The target was the C-terminal domain-containing protein of the microcin J25-processing McjB type from Caldicellulosiruptor, possibly represented here by a single domain. Its binding site spanned a helix and loop around the start of the chain, a second helical patch, and several neighbouring strands.

Target sequence: MIMGIFYILVLYKFANLQKVVEYIKRKSKKNKELTDIIQVAEKCCKIIDNNFIFEKLKLTCLKRSLILFYLCSNYKGKVSLVIGFRCEKTENHKKILGHAWIEIDDIPMFERGNVQQIYKKAYIYTI

Starting minibinder, 63 residues: MKVVPGFEDEPLLVKKDGKWRRFNKIVVDPDNIYFVGVKEDGTEEVLTESLMNFPEIEIRIED

Modelled complex:
Amino acid sequence: MIMGIFYILVLYKFANLQKVVEYIKRKSKKNKELTDIIQVAEKCCKIIDNNFIFEKLKLTCLKRSLILFYLCSNYKGKVSLVIGFRCEKTENHKKILGHAWIEIDDIPMFERGNVQQIYKKAYIYTI
Amino acid sequence: MKVVPGFEDEPLLVKKDGKWRRFNKIVVDPDNIYFVGVKEDGTEEVLTESLMNFPEIEIRIED
């Protein structure tokens, strides 16, 4: 588990996104129930979503989502990696923000907001 | 390739090497994000970035 996460982050550094997600798909066993997956993923979020750890590991929403995608990849149902974009108006300009998250059975997981409602999906990869 | 919805023809500014560059469209494929625009001579200009770098790319809509 921990060694697999490390390998994903190394592969991320030296390969493209397609290779990373296809590696995860090849390693997925599709043999776990939803409750098993959620328990593992929630423990991971408590650790990596700590501000010190998040900054020390130089995580981004994409790296976070790839870790969670890997941890949930053994779920027997549908798991998707999603990237979306939205426009945000600031006082002086409009900026475009990207966000990455995972969906389990088409439901966004481990997110604080309604990401499906505020981001326009540009990329979806499903196992 | 997929044009990102809502960004088919927008006045975009993308920060590259400390400078803001002008584009009109965002296109995505499984590996890359492309910013597409038209140069002064009428030819297409494309800035290609790895999709994995998207959290670090600064993008604005020009006012």
């Amino acid at each position: 588990m921990i060694m697999g996460i490390f390998y994903i982050l190394v592969l991320y550094k030296f390969a493209n996104l397609q290779k990373v997600v296809e590696y995860i798909k090849r390693k997925s066993k599709k043999n776990k129930e939803l409750t098993d997956i959620i328990q593992v993923a929630e423990k991971c979020c408590k650790i990596i979503d700590n501000n010190f750890i998040f900054e020390k590991l130089k995580l981004t929403c994409l790296k976070r989502s790839l870790i969670l995608f890997y941890l949930c990849s053994n779920y027997k149902g549908k798991v998707s990696l999603v990237i979306g974009f939205r426009c945000e108006k600031t006082e002086n300009h409009k900026k475009i923000l990207g966000h990455a998250w995972i969906e389990i059975d088409d439901i966004p997981m481990f997110e604080r907001g309604n990401v499906q409602q505020i981001y326009k999906k540009a990329y979806i990869y499903t196992i | 390739m997929k044009v990102v919805p809502g960004f088919e023809d927008e006045p975009l500014l993308v920060k590259k090497d400390g400078k803001w560059r002008r584009f009109n469209k965002i296109v995505v494929d499984p590996d890359n994000i492309y910013f597409v625009g038209v140069k002064e001579d009428g030819t297409e200009e494309v800035l290609t970035e790895s999709l994995m770098n998207f959290p670090e790319i600064e993008i604005r809509i020009e006012d």

All structures were modelled, and the effects on binding are estimates that have not been tested experimentally. Each candidate was made from, and compared with, the best design at that point, termed the reference.

Following Gly6 to Lys, Phe54 to Pro and Pro55 to His, predicted affinity decreased sharply, and no reliable pose was obtained. The binder's Phe54, a loop residue, had rested against target Cys61, Leu62, Ile83, Phe85, Gly98, His99 and Ala100. Proline could hardly fill that largely nonpolar pocket, although the other mutations may have contributed.

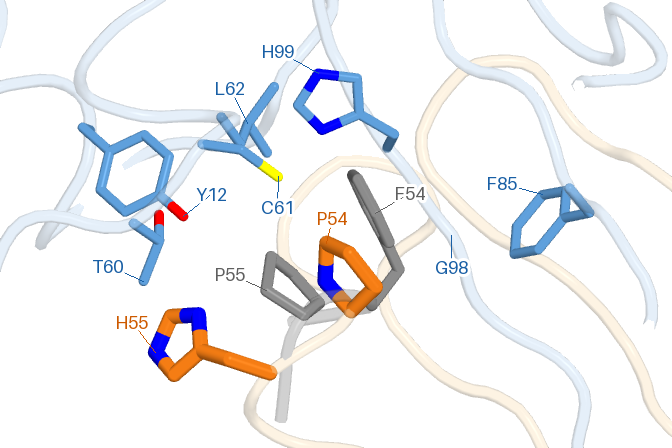
Phe54 to Pro and Pro55 to His, superposed on the earlier pose near target Thr60, Leu62 and Phe85, with old side chains gray, new ones orange and target residues blue. These views use one predicted model apiece and draw its polar contacts as dashes; the discussion ignores those that don't recur across predictions.

The model indicated that Phe7 to Trp, Ile33 to Val and Arg60 to Lys greatly weakened the interface, leaving the pose uncertain. The original residues had touched target Ile96, Phe85 and His93, respectively. Each mutation kept the chemical class but altered shape, suggesting that at least one contact required a close fit.

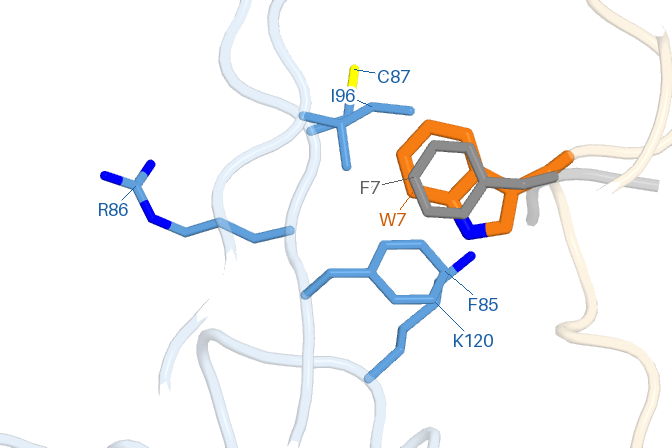
Phe7 to Trp beside target Phe85, Cys87 and Ile96.

With Pro55 to Glu introduced, predicted affinity rose. Proline had merely leaned on target Thr60, whereas glutamate hydrogen-bonded to Thr60 and the backbone of target Cys61 and packed against both. An acceptor apparently suited this polar edge of the pocket, and the candidate became the reference.

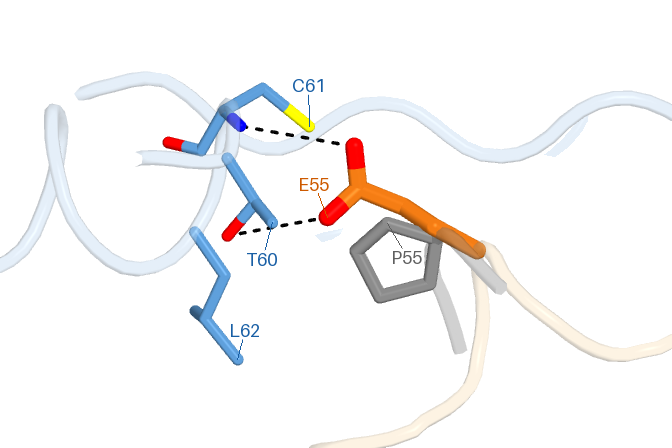
Pro55 to Glu beside target Thr60, Cys61 and Leu62.

Computed affinity after Ile33 to Gln decreased steeply, with no dependable pose. The binder's Ile33 extended from its third strand onto target Phe85, and a polar amide was probably a poor substitute against that aromatic ring.

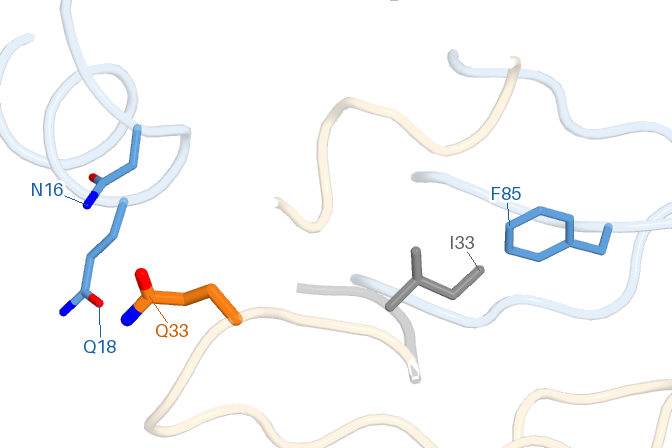
Ile33 to Gln, superposed on the earlier pose near target Asn16, Gln18 and Phe85.

In the model, Pro30 to Trp, Asp31 to Gln and Arg60 to Ser severely weakened the interface, and the binder could not be placed with confidence. Pro30 had contacted target Gln18, while Asp31 had touched target Asn16 and hydrogen-bonded to the Gln18 backbone. Tryptophan may have crowded this loop, or serine may have fallen short of target His93.

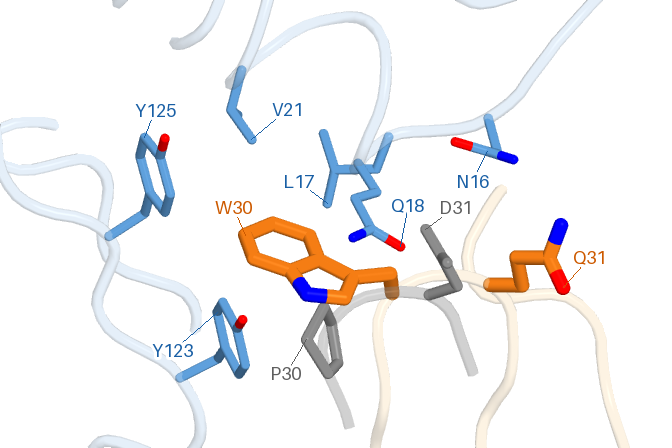
Pro30 to Trp and Asp31 to Gln beside target Asn16, Leu17 and Gln18.

When Leu51 to Ile, Ile59 to Phe and Ile61 to His were introduced, expected affinity fell markedly and the pose became unreliable. Leu51 had nestled among target Leu17, Ile83 and Tyr123. Ile59 and Ile61, on the binder's fifth strand, had paired through their backbones with target Ile96 and Lys94, and both packed against Ile96. Replacing these β-branched residues with rings may have disturbed the pairing.

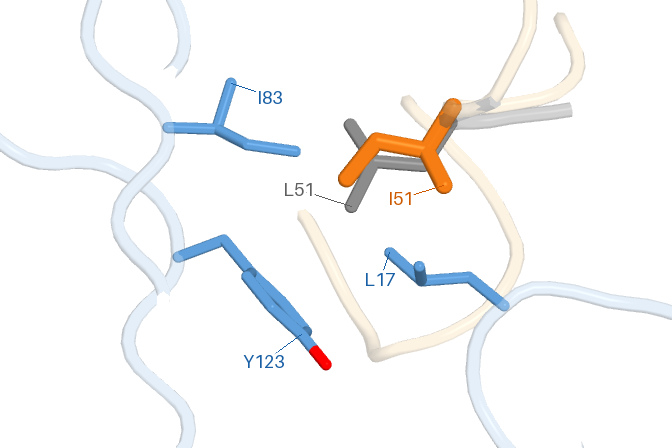
Leu51 to Ile among target Leu17, Ile83 and Tyr123.

Predicted affinity following Met52 to Glu and Glu55 to Val decreased greatly, without a trustworthy pose. Met52 had lain against target Tyr12, Asn16, Leu17 and Leu62, its backbone bonded to Tyr12. A carboxylate may have been unwelcome there, and valine could not reproduce the side-chain hydrogen bonds of Glu55.

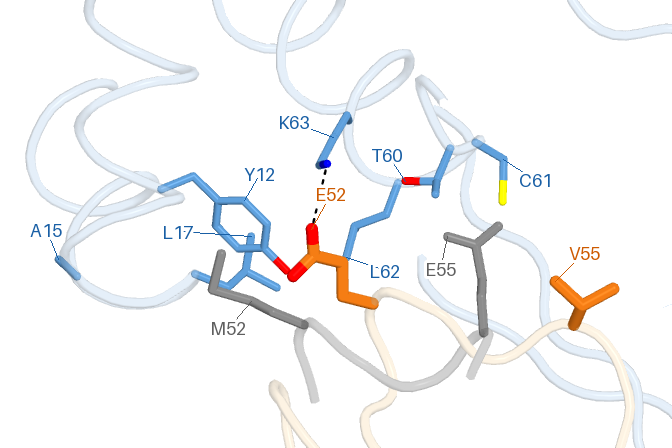
Met52 to Glu and Glu55 to Val near target Tyr12, Leu17, Thr60 and Cys61.

According to the model, Ile26 to Thr weakened the interface drastically, leaving no credible pose. Ile26 only grazed target Ile96, so its contacts did not explain the result. It may instead have supported the binder's fold from the second strand.

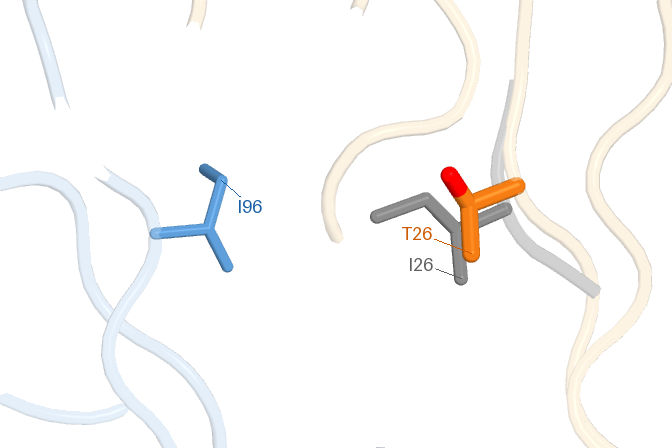
Ile26 to Thr near target Ile96.

With Pro30 to Glu and Asp31 to Lys in place, predicted affinity rose. The new residues still touched target Gln18 and Asn16, respectively, but the hydrogen bond from position 31 to the Gln18 backbone was lost. The contacts thus offered no clear reason for the gain. Both mutations entered the reference.

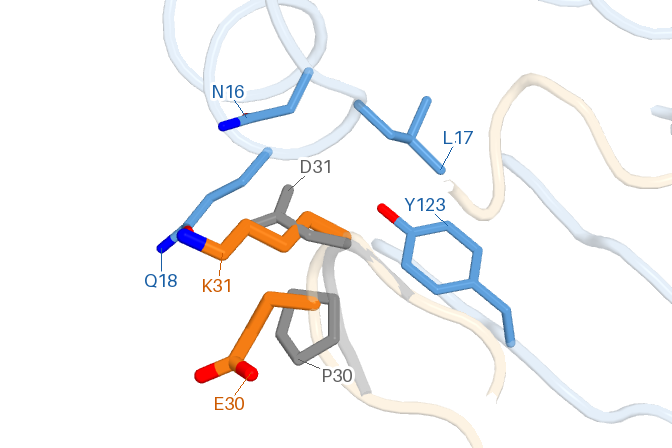
Pro30 to Glu and Asp31 to Lys beside target Asn16, Gln18 and Tyr123.

After Val4 to Ile and Arg60 to Phe, computed affinity decreased substantially and the binding mode was unresolved. Val4 had rested on target Ala122, and Arg60 on target His93. Extra bulk at the former or a hydrophobic ring at the latter, between pairing residues, could have been responsible.

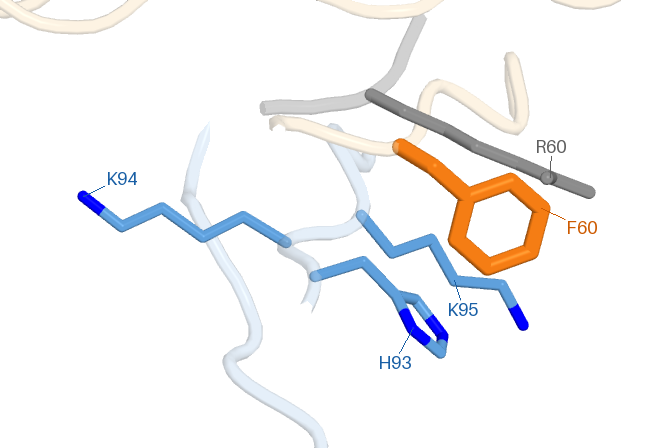
Arg60 to Phe beside target His93, Lys94 and Lys95.

Modelling indicated that Leu51 to Val, Phe54 to Lys and Ile59 to Val greatly weakened the interface, with no secure pose. The valines shortened side chains that had reached target Ile83 and Ile96, respectively, while lysine put a charge where the pocket had held a ring. All three plausibly eroded hydrophobic packing.

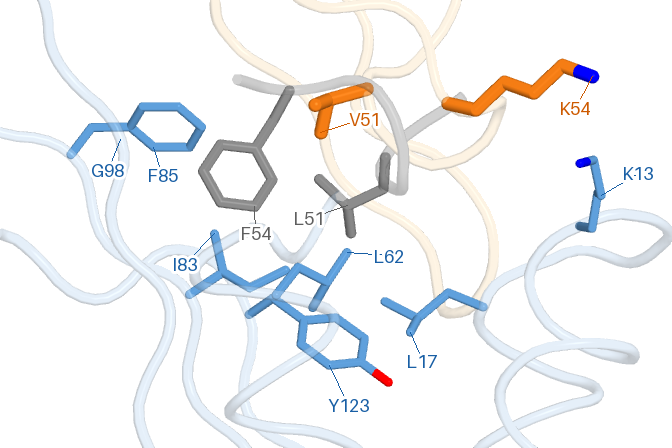
Leu51 to Val and Phe54 to Lys, superposed on the earlier pose near target Leu17, Leu62, Ile83 and Phe85.

With Glu30 to Gln and Ile61 to Thr introduced, predicted affinity fell steeply. Gln30 gained backbone and side-chain hydrogen bonds with target Gln18. Thr61 still paired with target Lys94 and touched Ile96, but lost isoleucine's contact with target Cys87. The reduced nonpolar packing may have outweighed the new bonds.

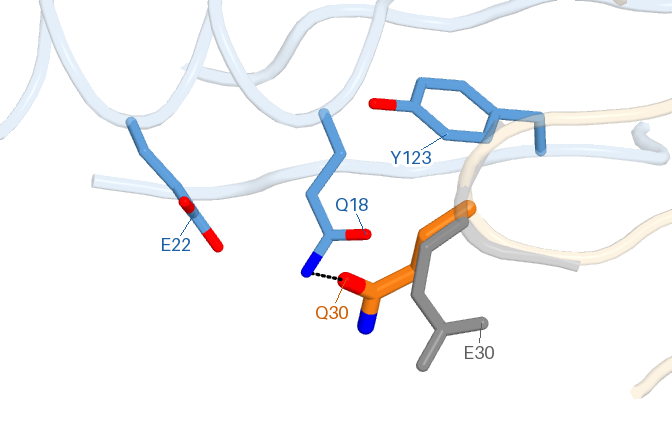
Glu30 to Gln beside target Gln18, Glu22 and Tyr123.

Expected affinity following Pro11 to Val, Lys31 to Ala and Met52 to Lys increased. Position 11 had no persistent target contact before or after, and Ala31 still touched target Asn16. Lys52 gave up packing against target Asn16, Leu17 and Leu62, but kept its contacts with target Tyr12 and added hydrogen bonds to the backbones of Tyr12 and Ala15. An amine can donate to carbonyls at a helix end, as the glutamate tried earlier could not. Elsewhere, Glu30 paired with the target Gln18 backbone and Ile61 packed on target Lys94, while Glu55 lost its bond to target Cys61. Credit could not be divided, and all three mutations were carried forward.

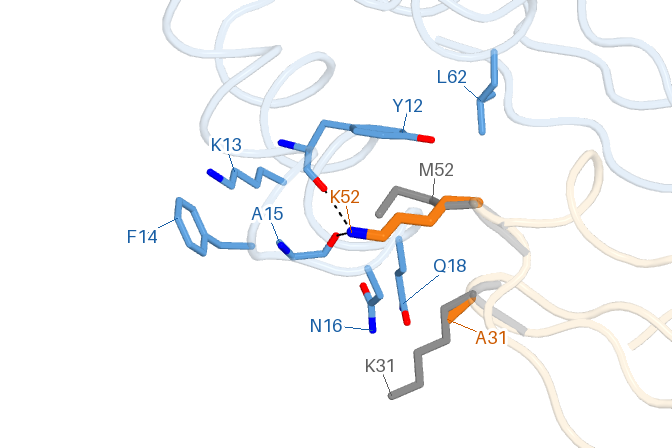
Met52 to Lys and Lys31 to Ala near target Tyr12, Ala15 and Asn16.

The model showed Leu51 to Trp, Phe54 to Met and Glu55 to Leu weakening the interface considerably. Trp51 additionally reached target Phe85 and Ala122, and Leu55 target Thr60 and Gly98, but Met54 lost target Cys61, Leu62, Phe85 and Ala100. The binder's Val28, Glu30 and Ala31 also lost contacts. Broader packing nearby seemingly failed to compensate for a poorly filled pocket.

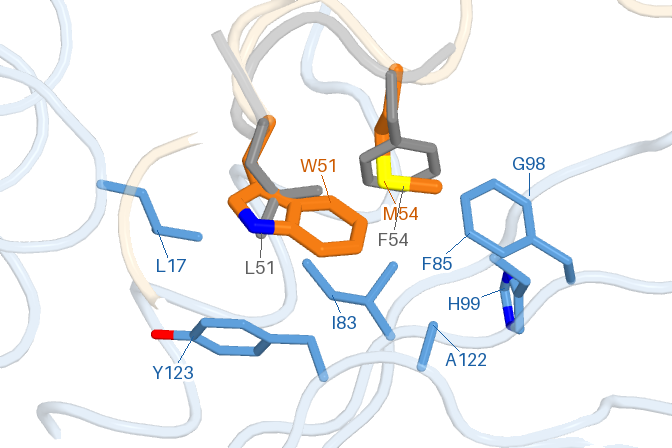
Leu51 to Trp and Phe54 to Met among target Leu17, Ile83, Phe85 and Tyr123.

Once Phe7 to Glu and Ala31 to Pro were introduced, predicted affinity fell sharply. Pro31 retained contact with target Asn16, but Glu7 abandoned target Ile96. The binder's N-terminus rearranged: Met1 and Val3 met target Ala122, Val4 left it, and Lys2 lost its bond to the target Lys121 backbone. Glu30 also lost its backbone pairing.

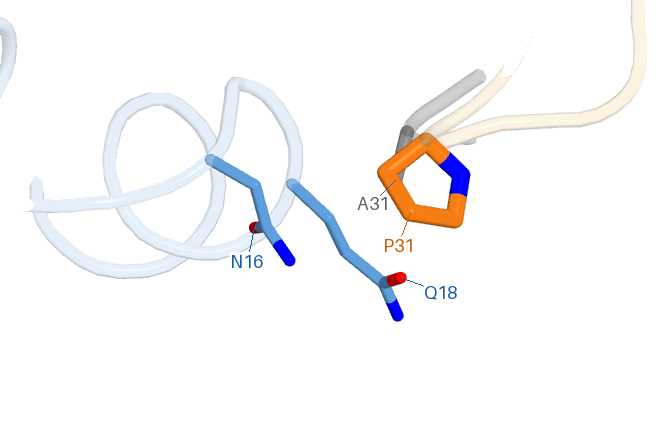
Ala31 to Pro beside target Asn16 and Gln18.

Computed affinity after Lys2 to Asp, Leu51 to Phe and Phe54 to Leu decreased greatly. Asp2 no longer held target Lys121 or Ala122. Phe51 kept leucine's partners, whereas Leu54 fell short of target Cys61, Leu62 and Ala100. Small gains elsewhere apparently did not offset a loosened terminus and an underfilled pocket.

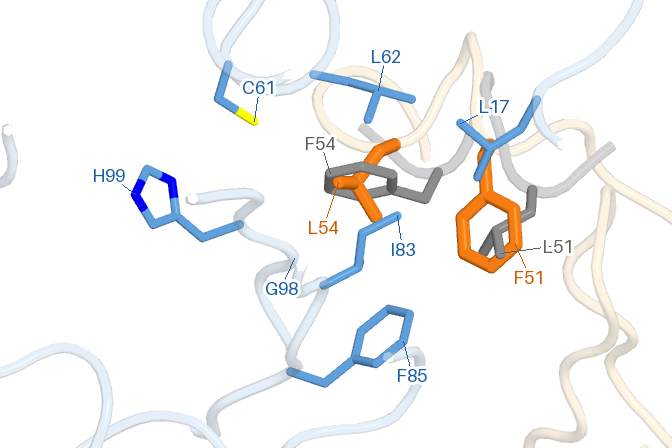
Leu51 to Phe and Phe54 to Leu among target Leu17, Leu62, Ile83 and Phe85.

In the model, Phe7 to Asp weakened the interface. Contact with target Ile96 disappeared, and the binder's Lys2, Val4 and Glu30 lost the same interactions as in the Glu7 candidate. A new salt bridge from binder Glu10 to target Lys94 did not compensate. Phenylalanine therefore probably helped anchor the N-terminal loop.

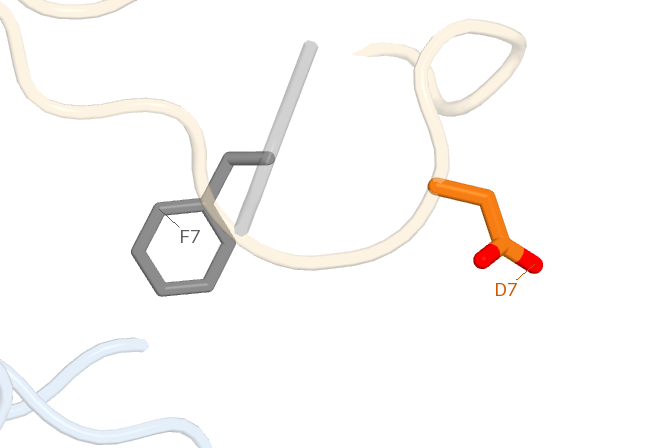
Phe7 to Asp, with the old binder superposed on the new pose and no target residue near enough to draw.

With Val28 to Pro and Glu55 to Ile introduced, predicted affinity fell heavily. Pro28 kept target Ala122 but lost Tyr123, and, lacking an amide hydrogen, may have distorted the binder's second strand. Ile55 only brushed target Thr60, Cys61 and Gly98, and Lys2 lost its bond to target Lys121.

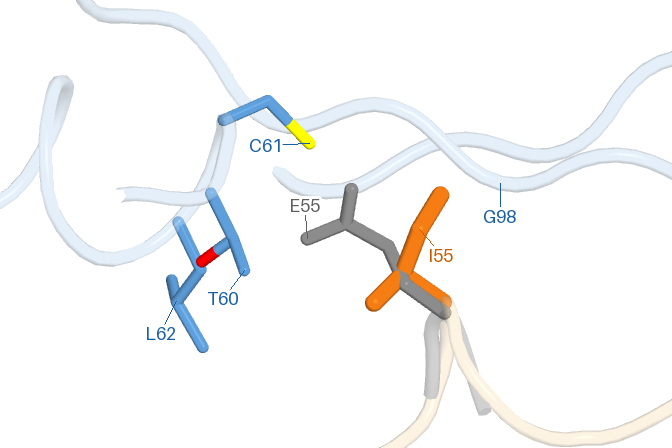
Glu55 to Ile near target Thr60, Cys61 and Gly98.

The best design overall carried Val11, Glu30, Ala31, Lys52 and Glu55. It was predicted to bind far better than the starting design, with a confidently modelled interface.

Final sequence: MKVVPGFEDEVLLVKKDGKWRRFNKIVVDEANIYFVGVKEDGTEEVLTESLKNFEEIEIRIED

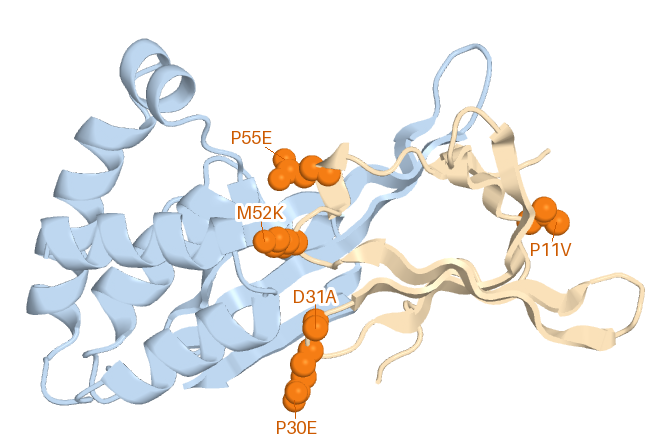
The final complex, with the target pale blue, the binder pale orange and side chains that differ from the start as orange spheres.

The predictions favored a hydrophobic centre, with binder Phe54 filling the pocket around target Leu62, Ile83 and Phe85, supported by Leu51 and Ile33. They also favored Ile59 and Ile61 pairing with the target strand, Arg60 between them, Phe7 against target Ile96, and Val28 against target Ala122 and Tyr123. Most of these preferences rested on combined mutations, but those for Phe7, Ile33 and the more peripheral Ile26 were supported by single ones.

At the rim, the models favored polar side chains: Lys52 near the target backbone at Tyr12 and Ala15, Glu55 beside target Cys61, and Glu30 against target Gln18, despite the like charge of nearby target Glu22. They disfavored acids at position 7, polar replacements at 26 and 33, and every combination that removed the ring at 54 or placed an aliphatic residue at 55.